Antibody substitutions against ribosome-binding factor A

The antibody Fv in this series covered two helical stretches of ribosome-binding factor A from Gammaproteobacteria, along with a charged loop and the edge of a strand. This surface mixed aromatic and aliphatic side chains with arginines, a lysine and several acids.

Target sequence: MPKDFSRTSRLGEQIQREVARMIQFDMKDPRLGLVTLNYVKVAKDLGYADLYFTVMGARGESDAEIRTQTSRILNDAAGYLRSELARILTTRVTPQLRFHYDESMDRGHHLTGLIKRAMAEDALHEKDSDKD

Starting antibody: VH: EVQLVQSGAEVKKPGESLKISCKGSGYTFPSGTIGWVRQMPGKGLEWMGIINPAFGFTRYSPSFQGQVTISADKSITTAYLQWSSLKASDTAMYYCARYRFLSSGPHIHWGQGTLVTVSS VL: DIVMTQTPLSSPVTLGQPASISCRSSQSVEFQFGDILLYWLQQRPGQPPRLLIYELSNRASGVPDRFSGSGAGTDFTLKISRVEAEDVGVYYCMQLLQRPPTFGGGTKVEIK

Modelled complex:
């Protein structure tokens, strides 16, 4: 066992695994592509968890459209996903979830602009979904 | 413990409508995914489609798209399988199944089955 | 869709002898984190299916240790080390990566 292993690193790994499964098995939005969570960063105060994803979309939609749509759907579901995590996690506080398209490994320079626009749109838009 | 109780056996004529149910109990949140599985006499299992009642979205296997309707009651974990006009080829056993995958692996629970017989 | 192909279609076995059932997927059934979303179900005569093995090799609760699952790539195997009378039935492999899931065609295990 590494002696430096931080509590937030362990929590981030657990969040990553549980949320990836919830996206795959519980969320059945037909507009979602195949989502992969690459990593999660948890704030030291446990206030937020930032989840970084990539997505393979449906044929016929542009990559930018799929990324924007997926980011919106995931962030609109963040409250629901957090509630599910709270029943699983042993921590006193469950972080708020924020989803970001992962531009770190395999994108060209112009993808940064698309992600910033998608994030800005998601931060301002309210999904008309109901709480179940 | 999770239990799925399906509505009783049905004997119908071609052209009639039918709605069968699958009522879940013994679980809370999350409600999980519910799906319907057909087993024709002497044949194997085939998934017809799925619904997640918490999100309300459905997905059908291609051969069942447009042939049946899957729905759920938002306030309870009851799923439905529905035909607008039955055919003799719809004679089969129909199972519902619920599964979730939130912790150390999935738990899949099956209803007892609903036998549907369609004959003139 | 991911096609699941099972062999044999029928496996008559003498009591106490092993049985082996093969399943092949048309493409990978690997999810994130190395999870192989391959499942085995048992359906005894006149009963609904029941889960035997989840995620390649994990036995479901209450499943005897004579049942084991294994595999690599797209080739998977269910083994019954010593067949008992209660093991008569049809066995299905199933993938859960693509939604809805898909089943193999089934393998009937029977006592000869």
């Amino acid at each position: 066992m590494p002696k430096d292993f931080s509590r937030t690193s362990r929590l981030g790994e657990q969040i990553q695994r549980e949320v990836a499964r919830m996206i795959q098995f519980d969320m059945k939005d037909p507009r979602l592509g195949l989502v992969t969570l690459n990593y999660v960063k948890v704030a030291k105060d446990l206030g937020y968890a930032d989840l970084y994803f990539t997505v393979m979309g449906a044929r016929g939609e542009s990559d930018a459209e799929i990324r924007t749509q997926t980011s919106r759907i995931l962030n609109d579901a963040a409250g629901y996903l957090r509630s599910e995590l709270a029943r699983i996690l042993t921590t006193r506080v469950t972080p708020q979830l924020r989803f970001h398209y992962d531009e770190s490994m395999d994108r060209g320079h112009h993808l940064t602009g698309l992600i910033k626009r998608a994030m800005a749109e998601d931060a301002l838009h309210e999904k008309d979904s109901d709480k179940d | 413990e999770v239990q799925l109780v399906q509505s009783g056996a049905e004997v119908k004529k071609p052209g009639e409508s039918l709605k069968i149910s699958c009522k879940g109990s013994g679980y809370t949140f999350p409600s999980g995914t519910i799906g319907w599985v057909r087993q024709m006499p002497g044949k194997g299992l085939e998934w017809m489609g799925i619904i997640n009642p918490a999100f309300g979205f459905t997905r059908y296997s291609p051969s069942f798209q447009g042939q049946v309707t899957i729905s759920a009651d938002k306030s309870i974990t009851t799923a439905y399988l529905q035909w607008s006009s039955l055919k003799a080829s719809d004679t089969a056993m129909y199972y519902c199944a619920r599964y979730r995958f939130l912790s150390s692996g999935p738990h899949i629970h099956w209803g007892q089955g609903t036998l549907v017989t369609v004959s003139s | 869709d991911i096609v699941m192909t099972q062999t044999p279609l029928s496996s008559p076995v003498t009591l106490g002898q092993p049985a082996s059932i093969s399943c092949r997927s048309s493409q990978s059934v690997e999810f994130q984190f190395g999870d192989i979303l391959l499942y085995w179900l048992q359906q005894r005569p006149g009963q609904p299916p029941r889960l035997l093995i989840y995620e390649l090799s994990n036995r479901a609760s209450g499943v005897p240790d004579r049942f084991s699952g294994s595999g690599a790539g797209t080739d998977f195997t269910l083994k019954i080390s010593r067949v008992e009378a209660e093991d008569v039935g049809v066995y299905y492999c199933m993938q859960l990566l693509q939604r809805p899931p898909t089943f193999g065609g089934g393998t009937k295990v029977e006592i000869k």

All structures and outcomes here were computed, not measured, and real binding may differ. Antibody residues carry H: for the heavy chain or L: for the light chain, while target residues have no prefix. Numbering is sequential along each chain.

At the start, the light chain surrounded Arg21 and Phe25, while the second heavy-chain binding loop, CDR-H2, lay against Lys28, its neighbors and Tyr80. Each step was made from, and compared with, the best design so far, called the parent.

Step 1 changed H:Asn52 to Arg, H:Phe57 to Glu and H:Ser103 to His, and was computed to be unfavorable. The asparagine had hydrogen bonded to the Asp26 backbone, the phenylalanine had covered Lys28, Asp29 and Pro30, and the serine had only grazed the target. The variant could not be placed reliably, though crowding by arginine or an acid near Asp29 may have contributed.

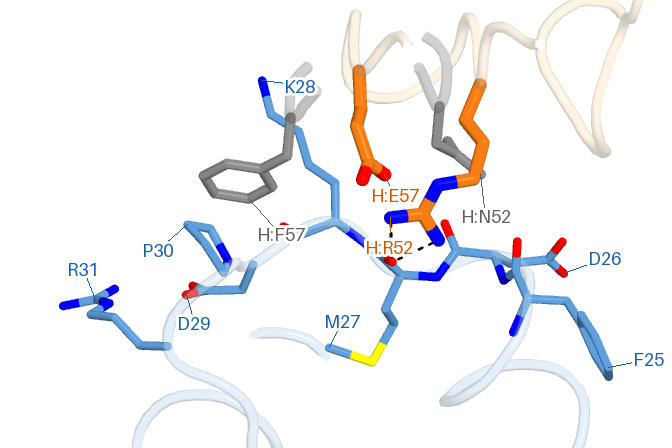
H:Asn52 to Arg and H:Phe57 to Glu near Asp26, Lys28 and Asp29, with old side chains gray, new ones orange and target residues blue. These views use one predicted model apiece and draw its polar contacts as dashes; a bond that most other predictions lack is treated as absent in the text.

In step 2, L:Leu37 to Asp gave a poorer predicted binder. The leucine had rested against Phe25. No dependable structure emerged for the variant, but pressing a carboxylate against a nonpolar ring would probably cost it water without offering a partner.

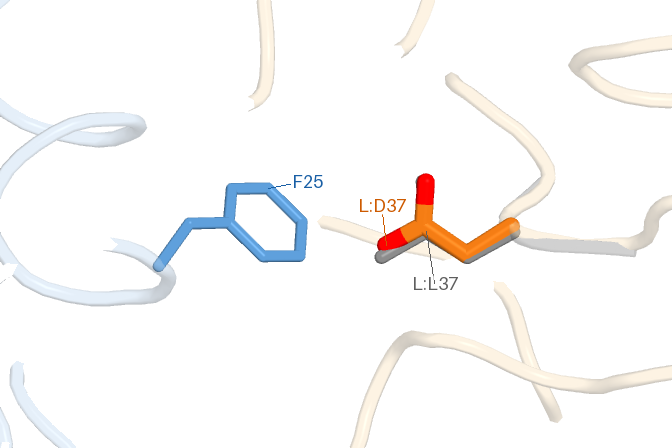
L:Leu37 to Asp beside Phe25, with the variant overlaid on the parent's pose.

Step 3 combined H:Pro30 to Lys, L:Leu37 to Phe and L:Arg99 to Glu, which together were expected to hurt. The proline had brushed Tyr80, and both light-chain residues had touched Phe25, with the arginine also bonding to its backbone and lying near Lys28. The new arrangement was too uncertain to implicate any one substitution.

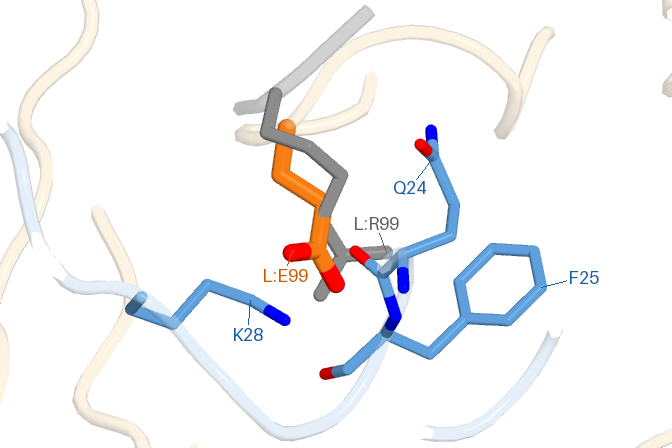
L:Arg99 to Glu near Gln24, Phe25 and Lys28, overlaid on the parent's pose.

Step 4, H:Asn52 to Lys with H:Ala54 to Arg and H:Leu102 to Met, was predicted to destabilize the complex. The original residues had met Asp26, Tyr80 and Ile88, respectively, and their replacements could not be positioned with confidence. As in step 1, a long cation may have fitted poorly in place of H:Asn52, though neither step isolated it. The starting design remained the parent.

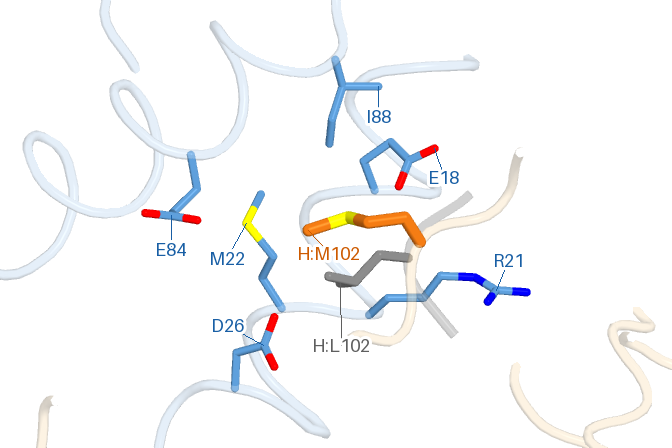
H:Leu102 to Met among Arg21, Met22, Glu84 and Ile88.

With H:Pro30 to Thr and H:Phe57 to His, step 5 produced a far better predicted binder. Where proline had hardly reached Tyr80, the H:Thr30 backbone hydrogen bonded to it. The histidine kept Lys28 and Asp29 but let go of Pro30. Nearby, H:Thr28 gained a hydrogen bond to Arg87 and H:Arg59 one to the Lys28 backbone. Removing the rigid proline may have let CDR-H1 settle against the helix, although the two substitutions were not separated here. Both were carried forward.

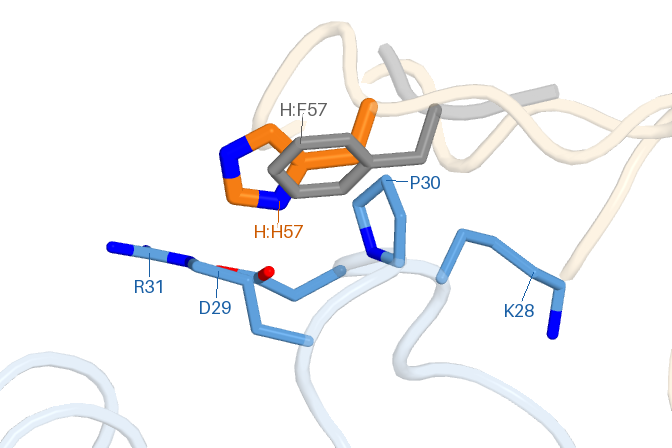
H:Phe57 to His beside Lys28, Asp29, Pro30 and Arg31.

Step 6 made H:His57 to Asn, H:Leu102 to Tyr and L:Phe33 to Tyr, a set computed to be unfavorable. The smaller asparagine no longer reached Asp29, and H:Tyr102 kept Ile88 but lost a backbone hydrogen bond to Arg21. H:Thr33 also lost its bonds to Phe25 and Lys28. New hydrogen bonds from L:Tyr33 to the target's Arg17 and Leu37 apparently did not compensate.

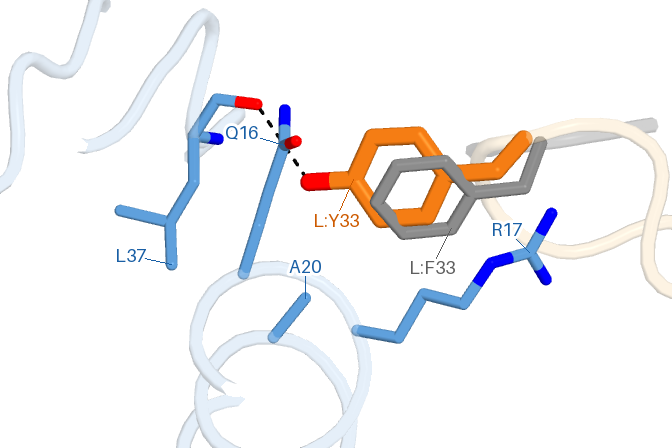
L:Phe33 to Tyr with the target's Gln16, Arg17, Ala20 and Leu37.

In step 7, H:His57 to Phe and L:Gln32 to Leu were expected to hurt greatly. The phenylalanine regained Pro30. The glutamine, however, had lain along the target's strand at Thr36 and Leu37, hydrogen bonding to the latter's backbone, whereas leucine merely skimmed Ala20. Losing that polar link was one plausible cost, alongside two hydrogen bonds lost at H:Thr33.

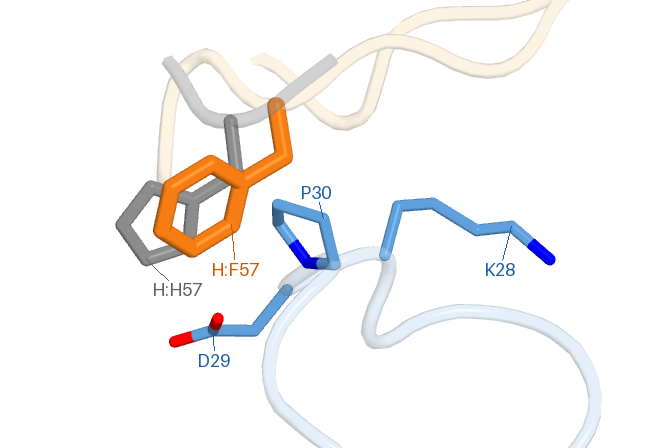
H:His57 to Phe against Lys28, Asp29 and Pro30.

Step 8 paired H:Ala54 to Glu with L:Phe31 to Ile and yielded a much poorer predicted binder. The alanine had sat against Tyr80, and the phenylalanine had spanned Ala20, Arg21 and Gln24. Without a trustworthy model of the variant, both a charge beside Tyr80 and the loss of a broad ring remained possible causes.

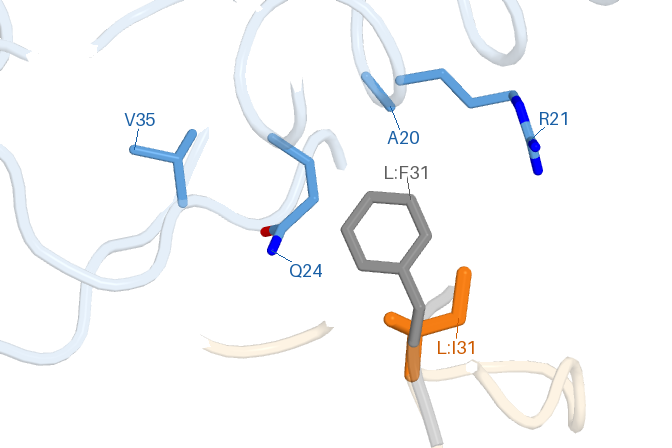
L:Phe31 to Ile near Ala20, Arg21 and Gln24, overlaid on the parent's pose.

Step 9 introduced L:Leu37 to Met, L:Leu97 to Ile and L:Pro101 to Tyr, and was predicted to stabilize the complex greatly. Methionine preserved the contact with Phe25, and isoleucine joined it there while giving up a backbone hydrogen bond to Gln24. The tyrosine hydrogen bonded to Lys28 from a position that had made no lasting contact. Fuller enclosure of Phe25 and the added polar bond could both have mattered. In the heavy chain, H:His57 gained a bond to Asp29 as H:Thr33 lost two. All three substitutions entered the parent.

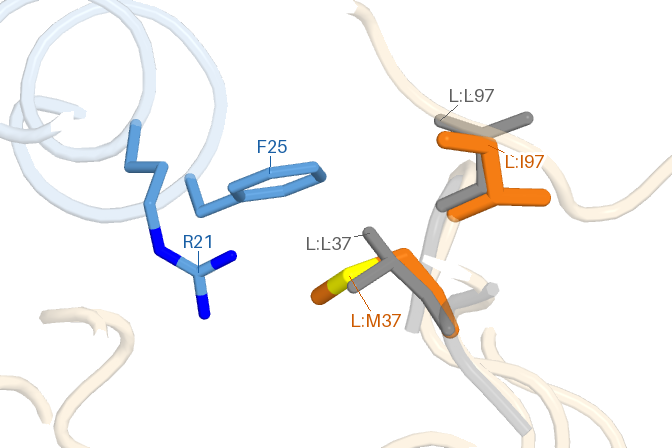
L:Leu37 to Met and L:Leu97 to Ile near Arg21 and Phe25, with the old binder overlaid on the new pose.

H:Arg100 to Pro, in step 10, was computed to be strongly unfavorable. The arginine had been close to the like-charged Arg87, so that contact did not explain the result, and the variant had no reliable placement. Proline restricts the backbone and lacks an amide hydrogen, so it may have distorted CDR-H3.

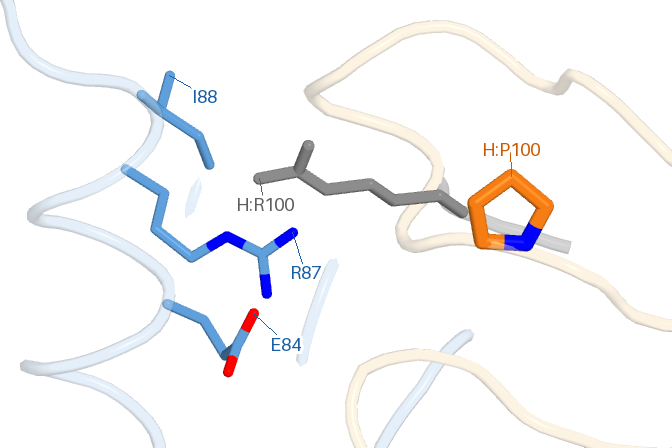
H:Arg100 to Pro near Glu84, Arg87 and Ile88.

Step 11 changed L:Arg99 to Glu, which was expected to help. The arginine had put a positive charge next to Lys28, and glutamate replaced that likely repulsion with a salt bridge. L:Ile97 also gained a backbone hydrogen bond to Gln24. The same substitution had appeared in step 3, suggesting that its companions or the earlier parent accounted for that outcome. This time it was carried forward.

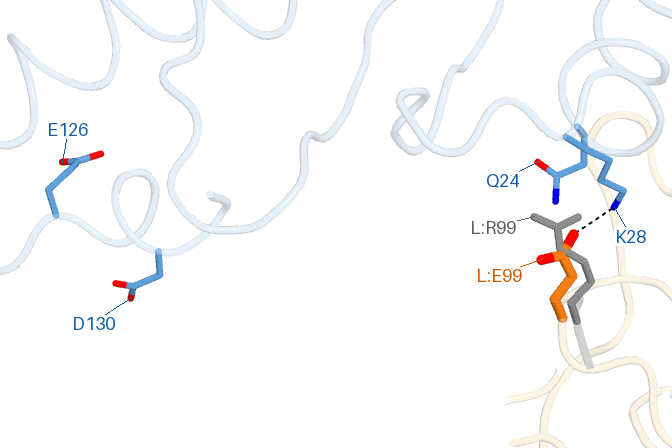
L:Arg99 to Glu with Gln24, Lys28, Glu126 and Asp130.

In step 12, H:His57 to Phe, L:Gln32 to Ala and L:Ile97 to Leu left predicted binding about the same. They removed, respectively, a hydrogen bond to Asp29, another to the target's Leu37 backbone and a contact with Phe25, while H:Asn52 gained a bond to the Met27 backbone. The strand bond thus looked dispensable here, so its loss alone was a doubtful explanation for step 7. The parent was kept.

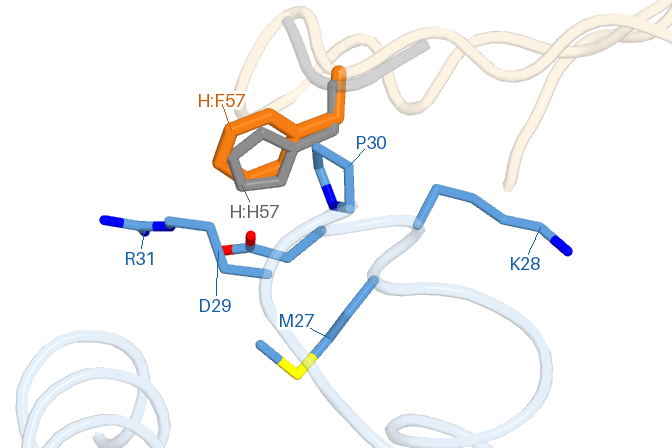
H:His57 to Phe along the loop from Met27 to Arg31.

Step 13, H:Thr28 to Tyr, was computed to be roughly neutral and was not retained. Tyrosine still lay against Arg87 but lacked the threonine's hydrogen bond. H:Arg100 was no longer close to Arg87, and H:Ser103 came against Arg21, which may have offset the loss.

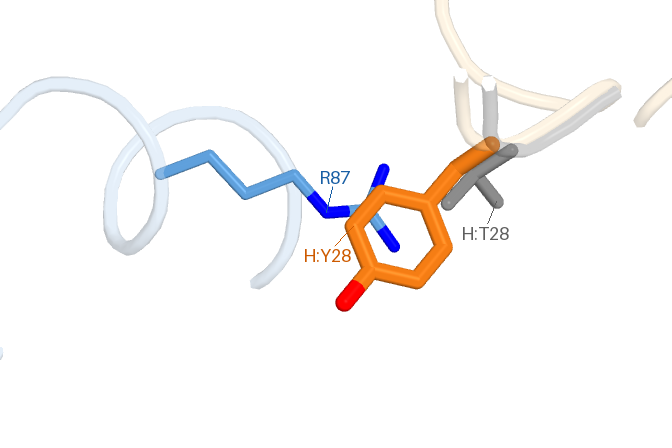
H:Thr28 to Tyr beside Arg87.

Step 14 brought together L:Phe31 to Leu, L:Glu55 to Asp and L:Tyr101 to Phe, and was predicted to destabilize the complex severely. Leucine held Arg21 and Phe25 but lost Ala20 and Gln24. Lacking a hydroxyl, L:Phe101 could not hydrogen bond to Lys28. Since aspartate preserved the salt bridge to Arg21, the other two substitutions seemed the likelier causes, conservative as they looked.

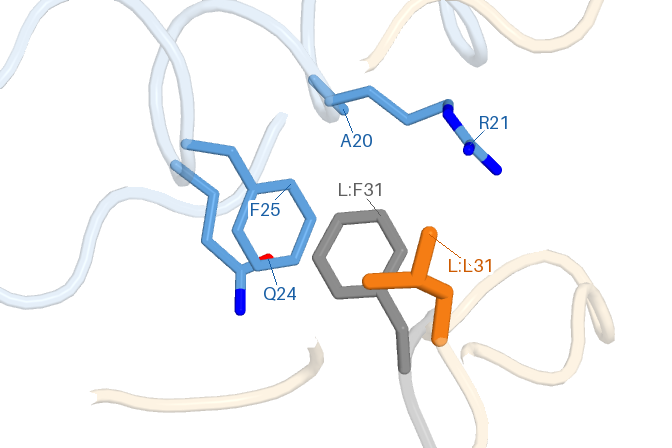
L:Phe31 to Leu against Ala20, Arg21, Gln24 and Phe25.

For step 15, H:Ser31 to Arg, H:His57 to Tyr and L:Glu55 to Gln made a poorer predicted binder. The arginine turned a hydrogen bond with Glu84 into a salt bridge but approached the positive Arg87, which H:Thr28 released. Tyrosine kept its loop contacts and added a bond to Arg31. Neutral glutamine gave up the salt bridge with Arg21. The electrostatic costs may have outweighed the new bonds.

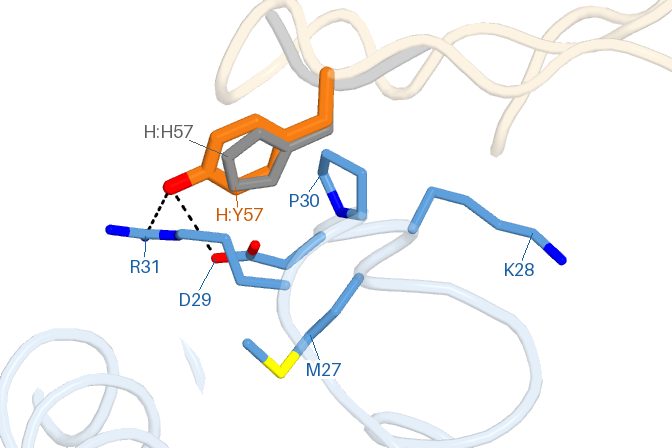
H:His57 to Tyr near Lys28, Asp29, Pro30 and Arg31.

Step 16 tried H:His57 to Phe alone, which was expected neither to help nor to hurt, and the parent stayed. Either ring covered Lys28, Asp29 and Pro30, and as the bond to Asp29 disappeared, H:Asn52 gained one to the Met27 backbone. Although the parents differed, this pointed toward H:Pro30 to Thr for the gain in step 5 and L:Gln32 to Leu for the loss in step 7.

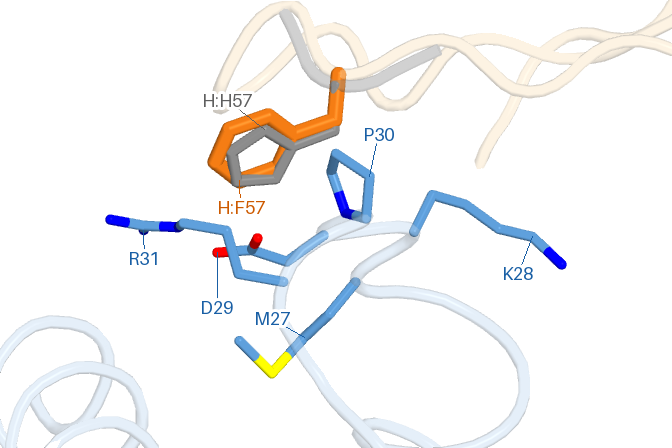
H:His57 to Phe with Met27, Lys28, Asp29 and Pro30.

In step 17, H:Thr28 to Tyr and H:Ala54 to Val made little difference to predicted stability and were not kept. Tyrosine again touched Arg87 without a hydrogen bond. Valine rested on Tyr80 as alanine had, suggesting room for a slightly larger nonpolar group.

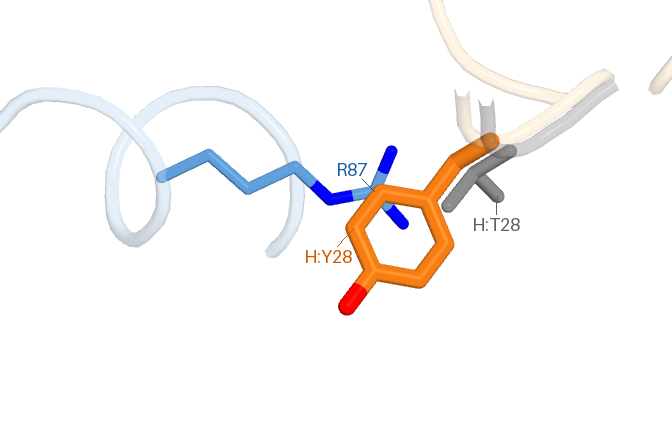
H:Thr28 to Tyr next to Arg87.

The best design was the one from step 11, a far better predicted binder than the start, with a confidently modelled interface. It carried H:Thr30, H:His57, L:Met37, L:Ile97, L:Glu99 and L:Tyr101.

Final antibody: VH: EVQLVQSGAEVKKPGESLKISCKGSGYTFTSGTIGWVRQMPGKGLEWMGIINPAFGHTRYSPSFQGQVTISADKSITTAYLQWSSLKASDTAMYYCARYRFLSSGPHIHWGQGTLVTVSS VL: DIVMTQTPLSSPVTLGQPASISCRSSQSVEFQFGDIMLYWLQQRPGQPPRLLIYELSNRASGVPDRFSGSGAGTDFTLKISRVEAEDVGVYYCMQLIQEPYTFGGGTKVEIK

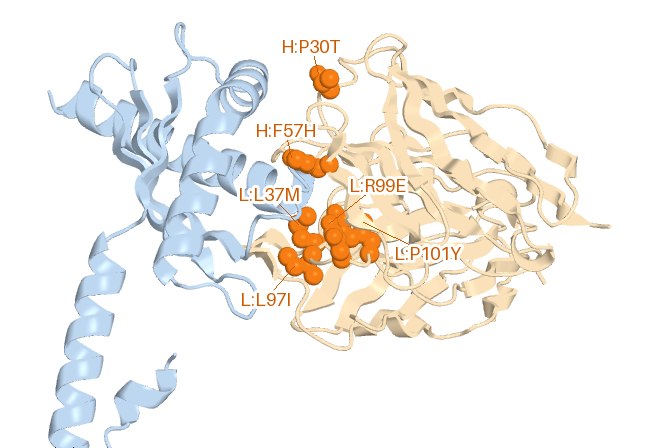
The final complex, with the target pale blue, the antibody pale orange and side chains that differ from the start as orange spheres.

Overall, the predictions favored nonpolar cover for Phe25, supplied by L:Met37, L:Ile97, H:Phe101 and the broad ring of L:Phe31. They also favored matching the target's charges: L:Asp35 and L:Glu55 facing Arg21, L:Glu99 and the L:Tyr101 hydroxyl facing Lys28, and H:Arg100 facing Glu84. Near Tyr80, the preferred design had threonine in place of H:Pro30 and a small nonpolar residue at H:54. Along the target's loop, it kept the compact H:Asn52 for backbone hydrogen bonding, while H:57 accepted either histidine or phenylalanine.

The clearest things to avoid, each computed in isolation, were aspartate at L:37 beside Phe25 and proline at H:100. With less certainty, because they came in combinations, the predictions also disfavored long cations at H:52, aliphatic replacements for L:Phe31, leucine at L:32, and removing the charge at L:55 or the hydroxyl at L:101.